Side-chain swaps in a minibinder against Megamonas EIIAB-Man

The starting design was a 64-residue minibinder that laid two helices against EIIAB-Man from Megamonas, whose sequence here may be a single domain of that protein. All structures and binding outcomes below were predicted by computer, not measured.

Target: MIGIIVTGHGRFASGLASSIEVIAGKQDKFEAIDFPVGSTNTDLAEELKQAVERLDCSDIIFCTDIAGGTPFNQSVILSTHLANSKVISGTNIPVLLEALFSRTNQTASSLAEILVDSHQSRIQVFQSRSTPTNISKLAGGIGE

Starting design: SRAELERRLDEEQASYEKNRALYIKYTSGLGRQDPANREVIQILERAMGRSLEIIAALKEALAQ

Predicted structure:
Amino acid sequence: MIGIIVTGHGRFASGLASSIEVIAGKQDKFEAIDFPVGSTNTDLAEELKQAVERLDCSDIIFCTDIAGGTPFNQSVILSTHLANSKVISGTNIPVLLEALFSRTNQTASSLAEILVDSHQSRIQVFQSRSTPTNISKLAGGIGE
Amino acid sequence: SRAELERRLDEEQASYEKNRALYIKYTSGLGRQDPANREVIQILERAMGRSLEIIAALKEALAQ
């Protein structure tokens, strides 16, 4: 089983975890580690290490808010001591749902590939699919 | 080993059933038509399809 750690600035992790619970229910092998004001790099590093120990999983994926931030950097550092781990950035609810729904019988590496392949469809502008003007324009525009 | 393949099969079947239960929840009634559910439904469909492929492969390996 892949253990999932979500971590980010402020209440990023606990906020996303609360949304996951509403949408998908309580999840096993899933930890939320916040990096609030007043926490240090050393505090976070210890909390992440303890989360890995609680998960007791062969594979770990770290889901972070932004690349180059402290949660990302500490996750990368910790990952160098783990046999099977990946660190991602730009985490949102669709990414977490895909990870949670697809992680069984995957490796951290293969799950990370699934997430990268899928993430572009998660940020969308709402567009009407059935406006008569839009349909006519699309049909007329196919021609070449 | 056979014992490992059987454990993996049980895990994947349980994962599939959990995702299927959520899929039924999100597709029941007018839920399939709700734009807010579209992305969750698509993610569940992909995850369930992958699970069925894995289950078939594990069953084939156990039959040998």

The binder gathered around the target's Phe101. Leu22 from its first helix and Ile43, Leu44 and Ala47 from its second leaned on that residue, while its Asn19 hydrogen-bonded to the backbone. Along the first helix, Arg8, Glu12 and Ser15 held the target loop carrying Thr104 and Asn105, and the binder's Tyr26 reached target Ile23. On the second, Glu39 rested on target Pro94, and Arg46 and Arg50 formed salt bridges with target Glu98. Each design below was built on the running best and compared with it.

1. R8W, E11F, E39D and I54P together were predicted to destabilize the complex. Arg8 had made a backbone hydrogen bond with target Asn105, Glu39 had met target Pro94, and the other two positions had only grazed the target. The variant could not be placed reliably. A proline may have disturbed the second helix, but no swap could be blamed individually.

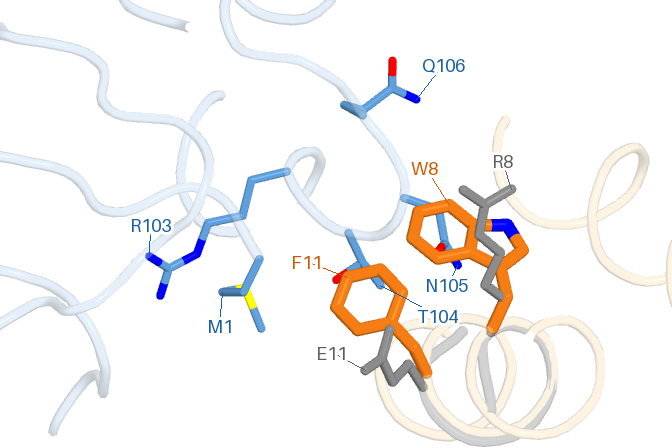
E11F and R8W overlaid on the earlier pose near target Thr104 and Asn105, with old side chains gray, new ones orange and target residues blue. Here and below, any dashes link polar atoms that lie close in one sampled model; the text goes by what most predictions agree on, which may be fewer bonds.

2. E11A raised computed binding and became the running best. Glu11 had brushed target Thr104 and Asn105, and alanine kept only a faint touch on Thr104. The contacts explained little, though a small, helix-favoring residue may have suited this edge of the interface.

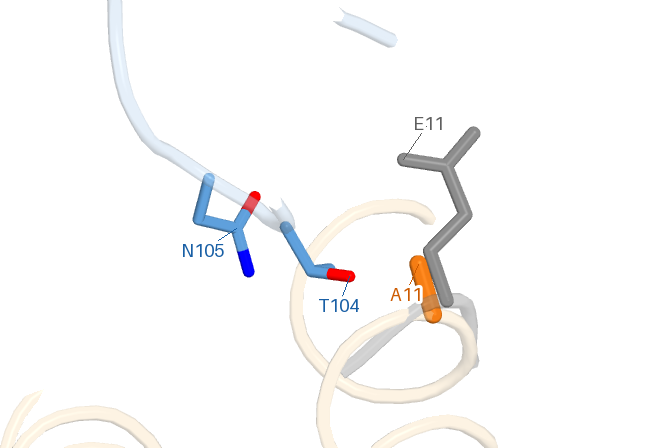
E11A beside target Thr104 and Asn105.

3. R8S, K25L, I43W and R46H were strongly disfavored by the calculation. Ile43 had nestled among target Pro94, Leu97, Glu98 and Phe101, while Arg46 had paired with target Glu98 and Arg8 had held target Asn105. No dependable pose emerged. Crowding by tryptophan was one of several plausible causes.

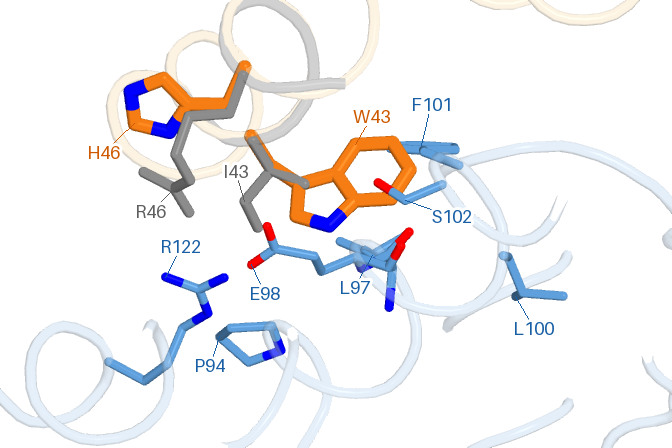
I43W and R46H overlaid near target Leu97, Glu98 and Phe101.

4. R46Q alone sent computed binding sharply down. The swap removed the charge that had paired with target Glu98, and the binder's placement became uncertain. Glutamine probably offered too little in exchange for that salt bridge.

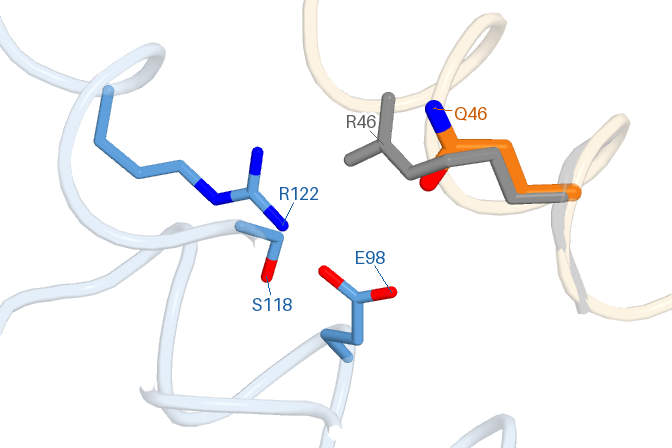
R46Q overlaid near target Glu98, Ser118 and Arg122.

5. K25L alone was predicted to destabilize the complex greatly. Lys25, in the first helix, had no lasting contact with the target, and the variant had no clear pose, so contacts could not account for the loss. A position outside the interface was not necessarily free to change.

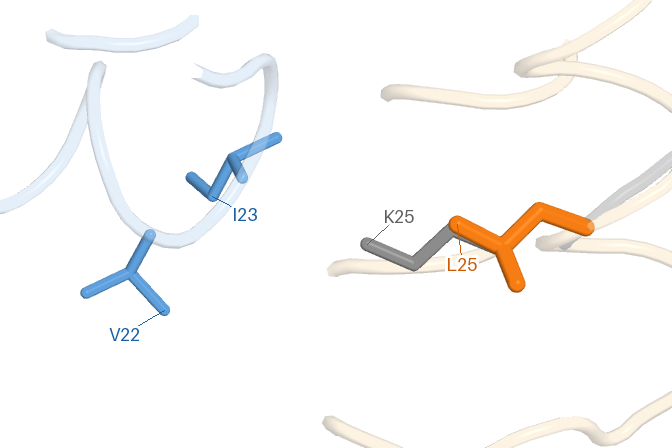
K25L overlaid near target Val22 and Ile23.

6. E12Q and R46Y were favored by the calculation, and both joined E11A in the running best. Gln12, like the glutamate before it, lay against target Thr104 and hydrogen-bonded to Asn105. Tyr46 gave up the salt bridge to target Glu98 and rested against that residue instead. Its broad ring may have supplied packing that glutamine at 46 could not, although the gain could have come from either swap.

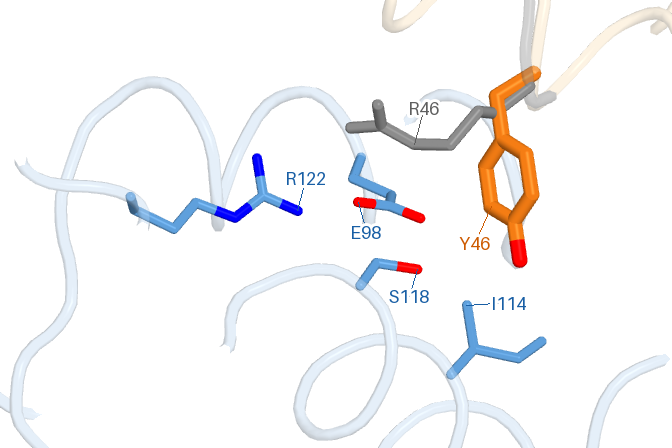
R46Y beside target Glu98, Ile114, Ser118 and Arg122.

7. With E39V, computed binding fell steeply. Valine sat against target Pro94 just as glutamate had, so the contacts gave no direct explanation. Glutamate's reach or charge may have mattered, and valine, which branches close to the backbone, is also less at home in a helix.

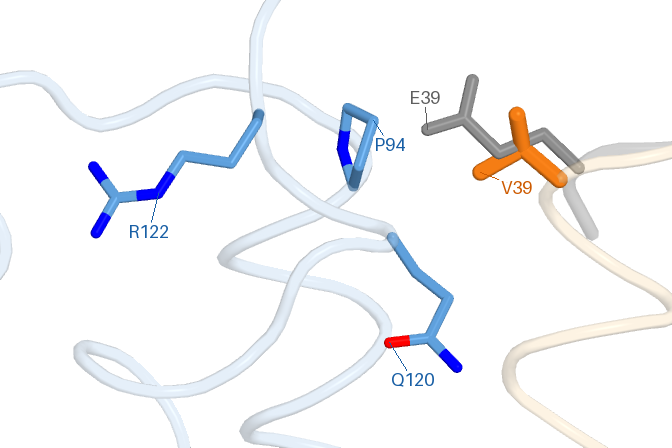
E39V beside target Pro94, Gln120 and Arg122.

8. The calculation strongly disfavored R8H. Arg8 had lain against target Asn105 and made a backbone hydrogen bond with it, whereas the histidine variant found no convincing position. A short, stiff ring perhaps could not follow the target loop as the flexible arginine had.

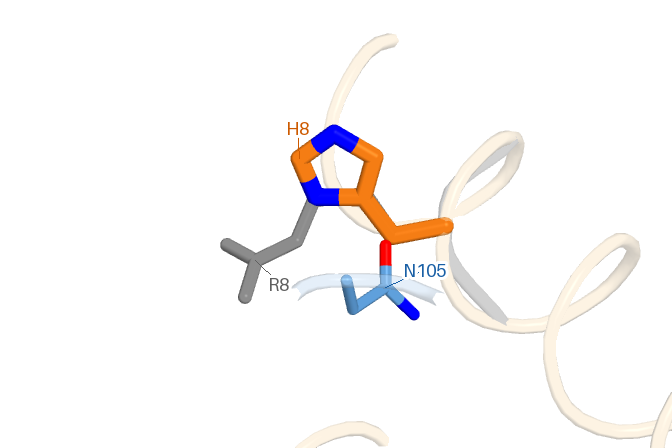
R8H overlaid near target Asn105.

9. L22F was predicted to be highly destabilizing to the complex. Leu22 had fitted against target Ala24 and Phe101, and the new contacts could not be established. Since both side chains are hydrophobic, the likelier problem was the size and flat shape of phenylalanine.

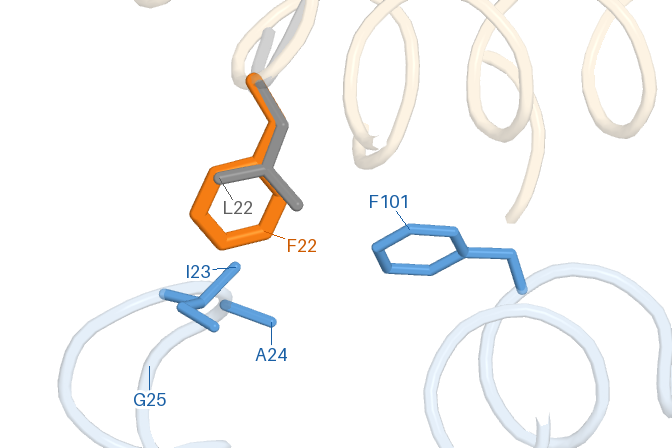
L22F overlaid near target Ile23, Ala24 and Phe101.

10. Q13E, S15V, V40I and A47I brought computed binding far down. Ser15 had hydrogen-bonded to target Thr104, Val40 had touched target Ile23, and Ala47 had faced target Phe101, while Gln13 had no regular partner. The pose was unresolved. Losing the serine hydroxyl or adding bulk at close contacts could each have contributed.

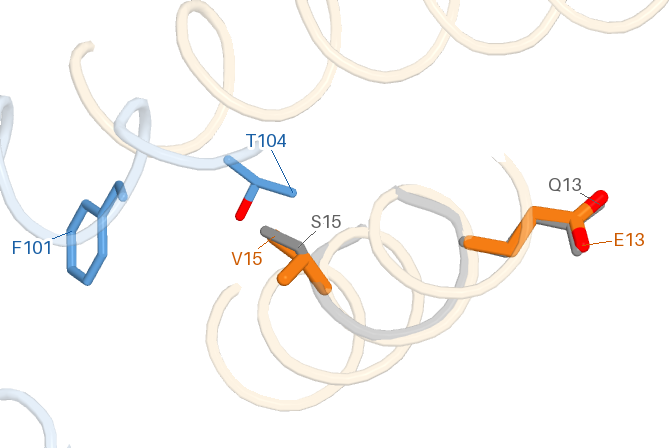
S15V and Q13E overlaid near target Phe101 and Thr104.

11. Q12E, N19R, V40I and I43V were heavily disfavored by the calculation. All four altered contact positions, including Asn19, which had bonded to the backbone of target Phe101, and the central Ile43. Arginine may have been too long for that bond, or valine too short to fill the center, but without a trustworthy pose or separate swaps the cause stayed open.

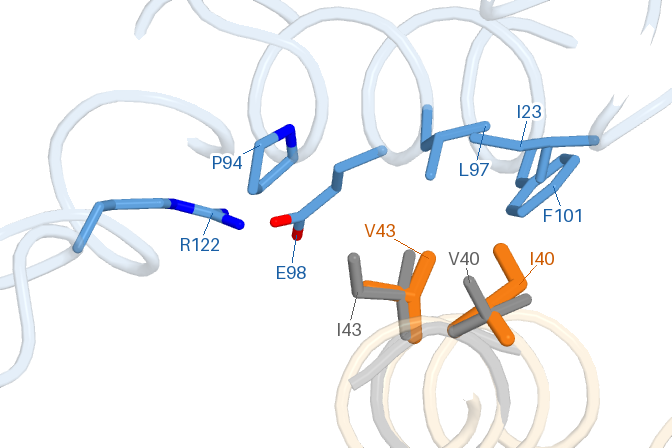
I43V and V40I overlaid near target Ile23, Pro94, Leu97 and Phe101.

12. D10A, L30G, Y46R and I54L were predicted to stabilize the complex, and all entered the running best. The restored Arg46 regained its salt bridge to target Glu98, despite lying near the like-charged target Arg122. Leu54 only skimmed target Thr104 and Gln106, much as isoleucine had skimmed Asn105 and Gln106. Position 10 in the first helix and position 30 in the binder's loop made no consistent contact before or after, so any effect there was probably indirect. The credit belonged to the set.

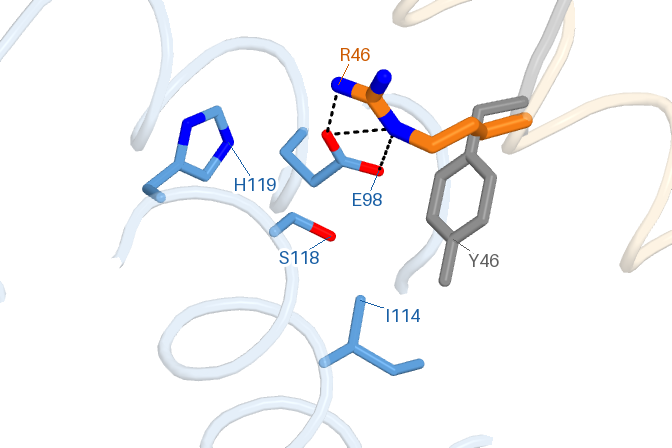
Y46R beside target Glu98, Ile114, Ser118 and His119.

13. Computed binding went down with Q12E, N19Q, R38Y and A47T. Glu12 kept the hydrogen bond to target Asn105 but no longer lay against Thr104. Gln19 preserved the contacts with target Phe101, position 38 stayed out of the interface, and Thr47 touched target Glu98 as well as Phe101. The lost packing or a tighter fit at 47 may have been responsible, though neither was tested alone.

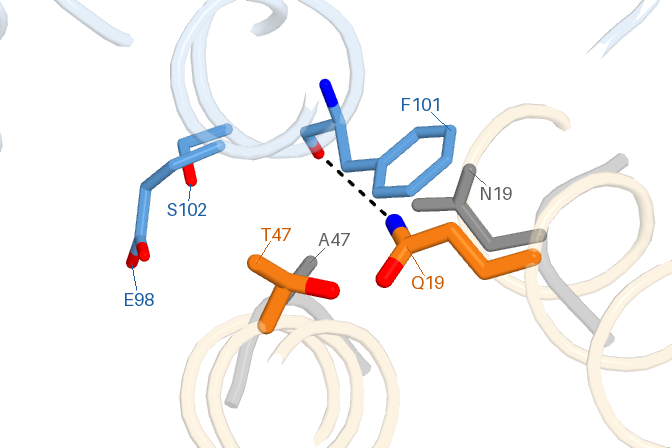
A47T and N19Q beside target Glu98, Phe101 and Ser102.

14. I43F was predicted to destabilize the complex severely. Isoleucine had occupied the patch formed by target Pro94, Leu97, Glu98 and Phe101, and with phenylalanine the binder had no well-defined placement. As the earlier design containing tryptophan had hinted, an aromatic ring seemed a poor fit here.

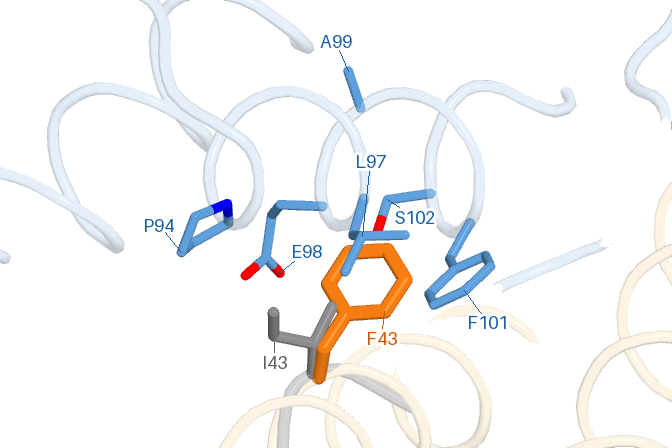
I43F overlaid near target Pro94, Leu97, Glu98 and Phe101.

15. I43N caused a large drop in computed binding. No reliable pose showed what became of the same contacts. Asparagine is near isoleucine in size but polar, and burying an amide without partners is costly. Taken with I43F, this suggested that the site required both nonpolar character and a matching shape.

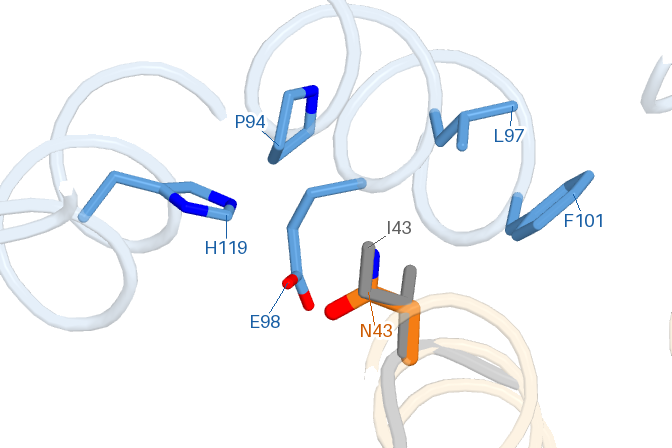
I43N overlaid near target Pro94, Leu97, Glu98 and Phe101.

16. R46N with A47Y was strongly disfavored by the calculation. Asparagine could not reproduce the salt bridge to target Glu98, and tyrosine put a large ring where only a methyl group had met target Phe101. The binding arrangement was uncertain, and either change might have been enough to upset it.

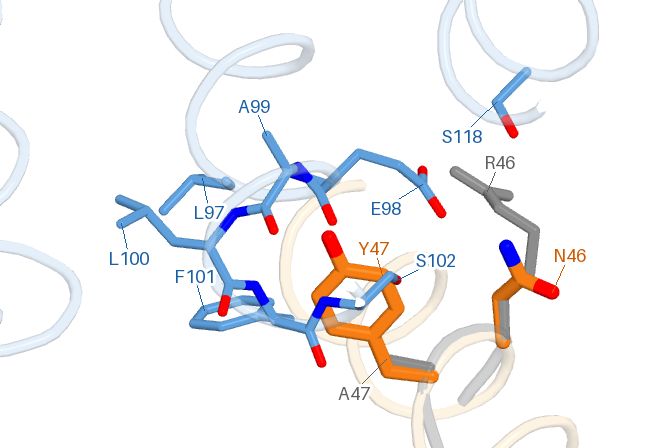
A47Y and R46N overlaid near target Glu98, Phe101 and Ser102.

17. L44F lowered computed binding by a wide margin. Phenylalanine still touched target Phe101, as leucine had, but the binder's neighboring Ile43 lost its own contact with that residue. The larger side chain apparently kept its place at a neighbor's expense, which showed why contacts beyond the swapped position deserve a look.

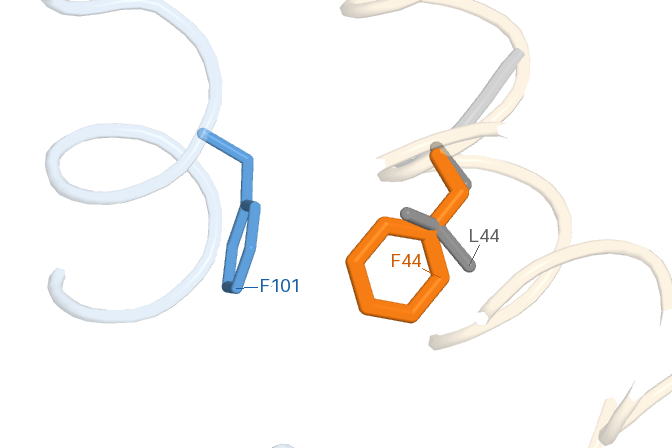
L44F beside target Phe101.

18. A11Y, Q12Y, E39Y and V40F were predicted to destabilize the complex greatly. Tyr39 stayed on target Pro94, met Gln120 and hydrogen-bonded to Glu98, but lacked the salt bridge that Glu39 made to target Arg122 in the running best. Phe40 spread from target Ile23 onto Ala24, Leu97 and Phe101. The binder shifted, bringing Tyr11 to target Met1 and Leu54 to target Asn105. Meanwhile, Tyr12 lacked the hydrogen bond to target Asn105, Arg8 no longer packed there, and Ser15 let go of target Thr104. The added aromatic contacts seemingly could not repay these losses.

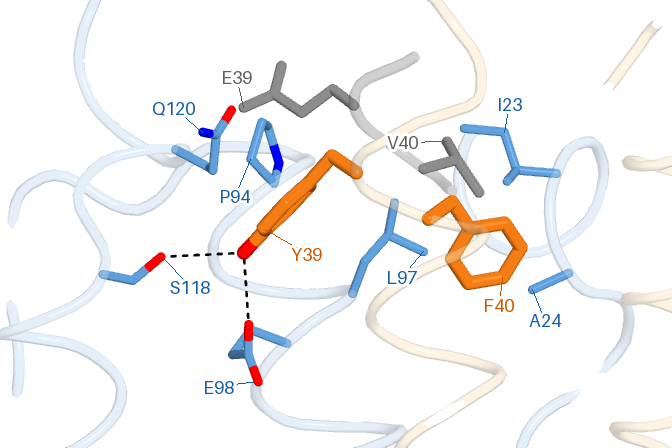
E39Y and V40F beside target Ile23, Pro94, Leu97 and Glu98.

The best overall was design 12, which differed from the start by D10A, E11A, E12Q, L30G and I54L. Its computed binding was far above that of the starting design, and its interface was predicted with confidence.

Final design: SRAELERRLAAQQASYEKNRALYIKYTSGGGRQDPANREVIQILERAMGRSLELIAALKEALAQ

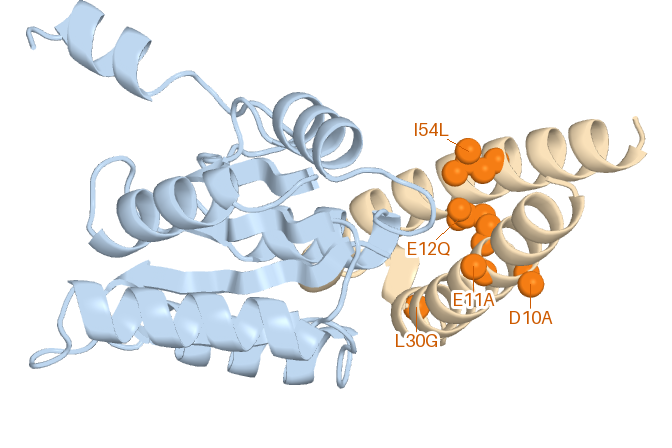
The final complex, with the target pale blue, the binder pale orange and side chains that differ from the start as orange spheres.

The predictions favored a binder that surrounded target Phe101 and the nearby hydrophobic surface with modest aliphatic side chains: Leu22, Val40, Ile43, Leu44 and a small Ala47. Polar groups framed this center. The binder's Asn19 and Tyr26 bonded to the target backbone, while its neutral Gln12, small Ser15 and long Arg8 held the target loop at Thr104 and Asn105. Complementary charges completed the interface, with Arg46 and Arg50 facing target Glu98 and Glu39 facing target Arg122, although tyrosine at 46 was accepted alongside E12Q.

The calculation argued against aromatic rings at binder positions 22, 43 and 44, and against asparagine at 43, glutamine at 46, valine at 39, histidine at 8 and leucine at 25. The swaps that lasted lay at the rim of the interface or outside it, and left the close fit around target Phe101 intact.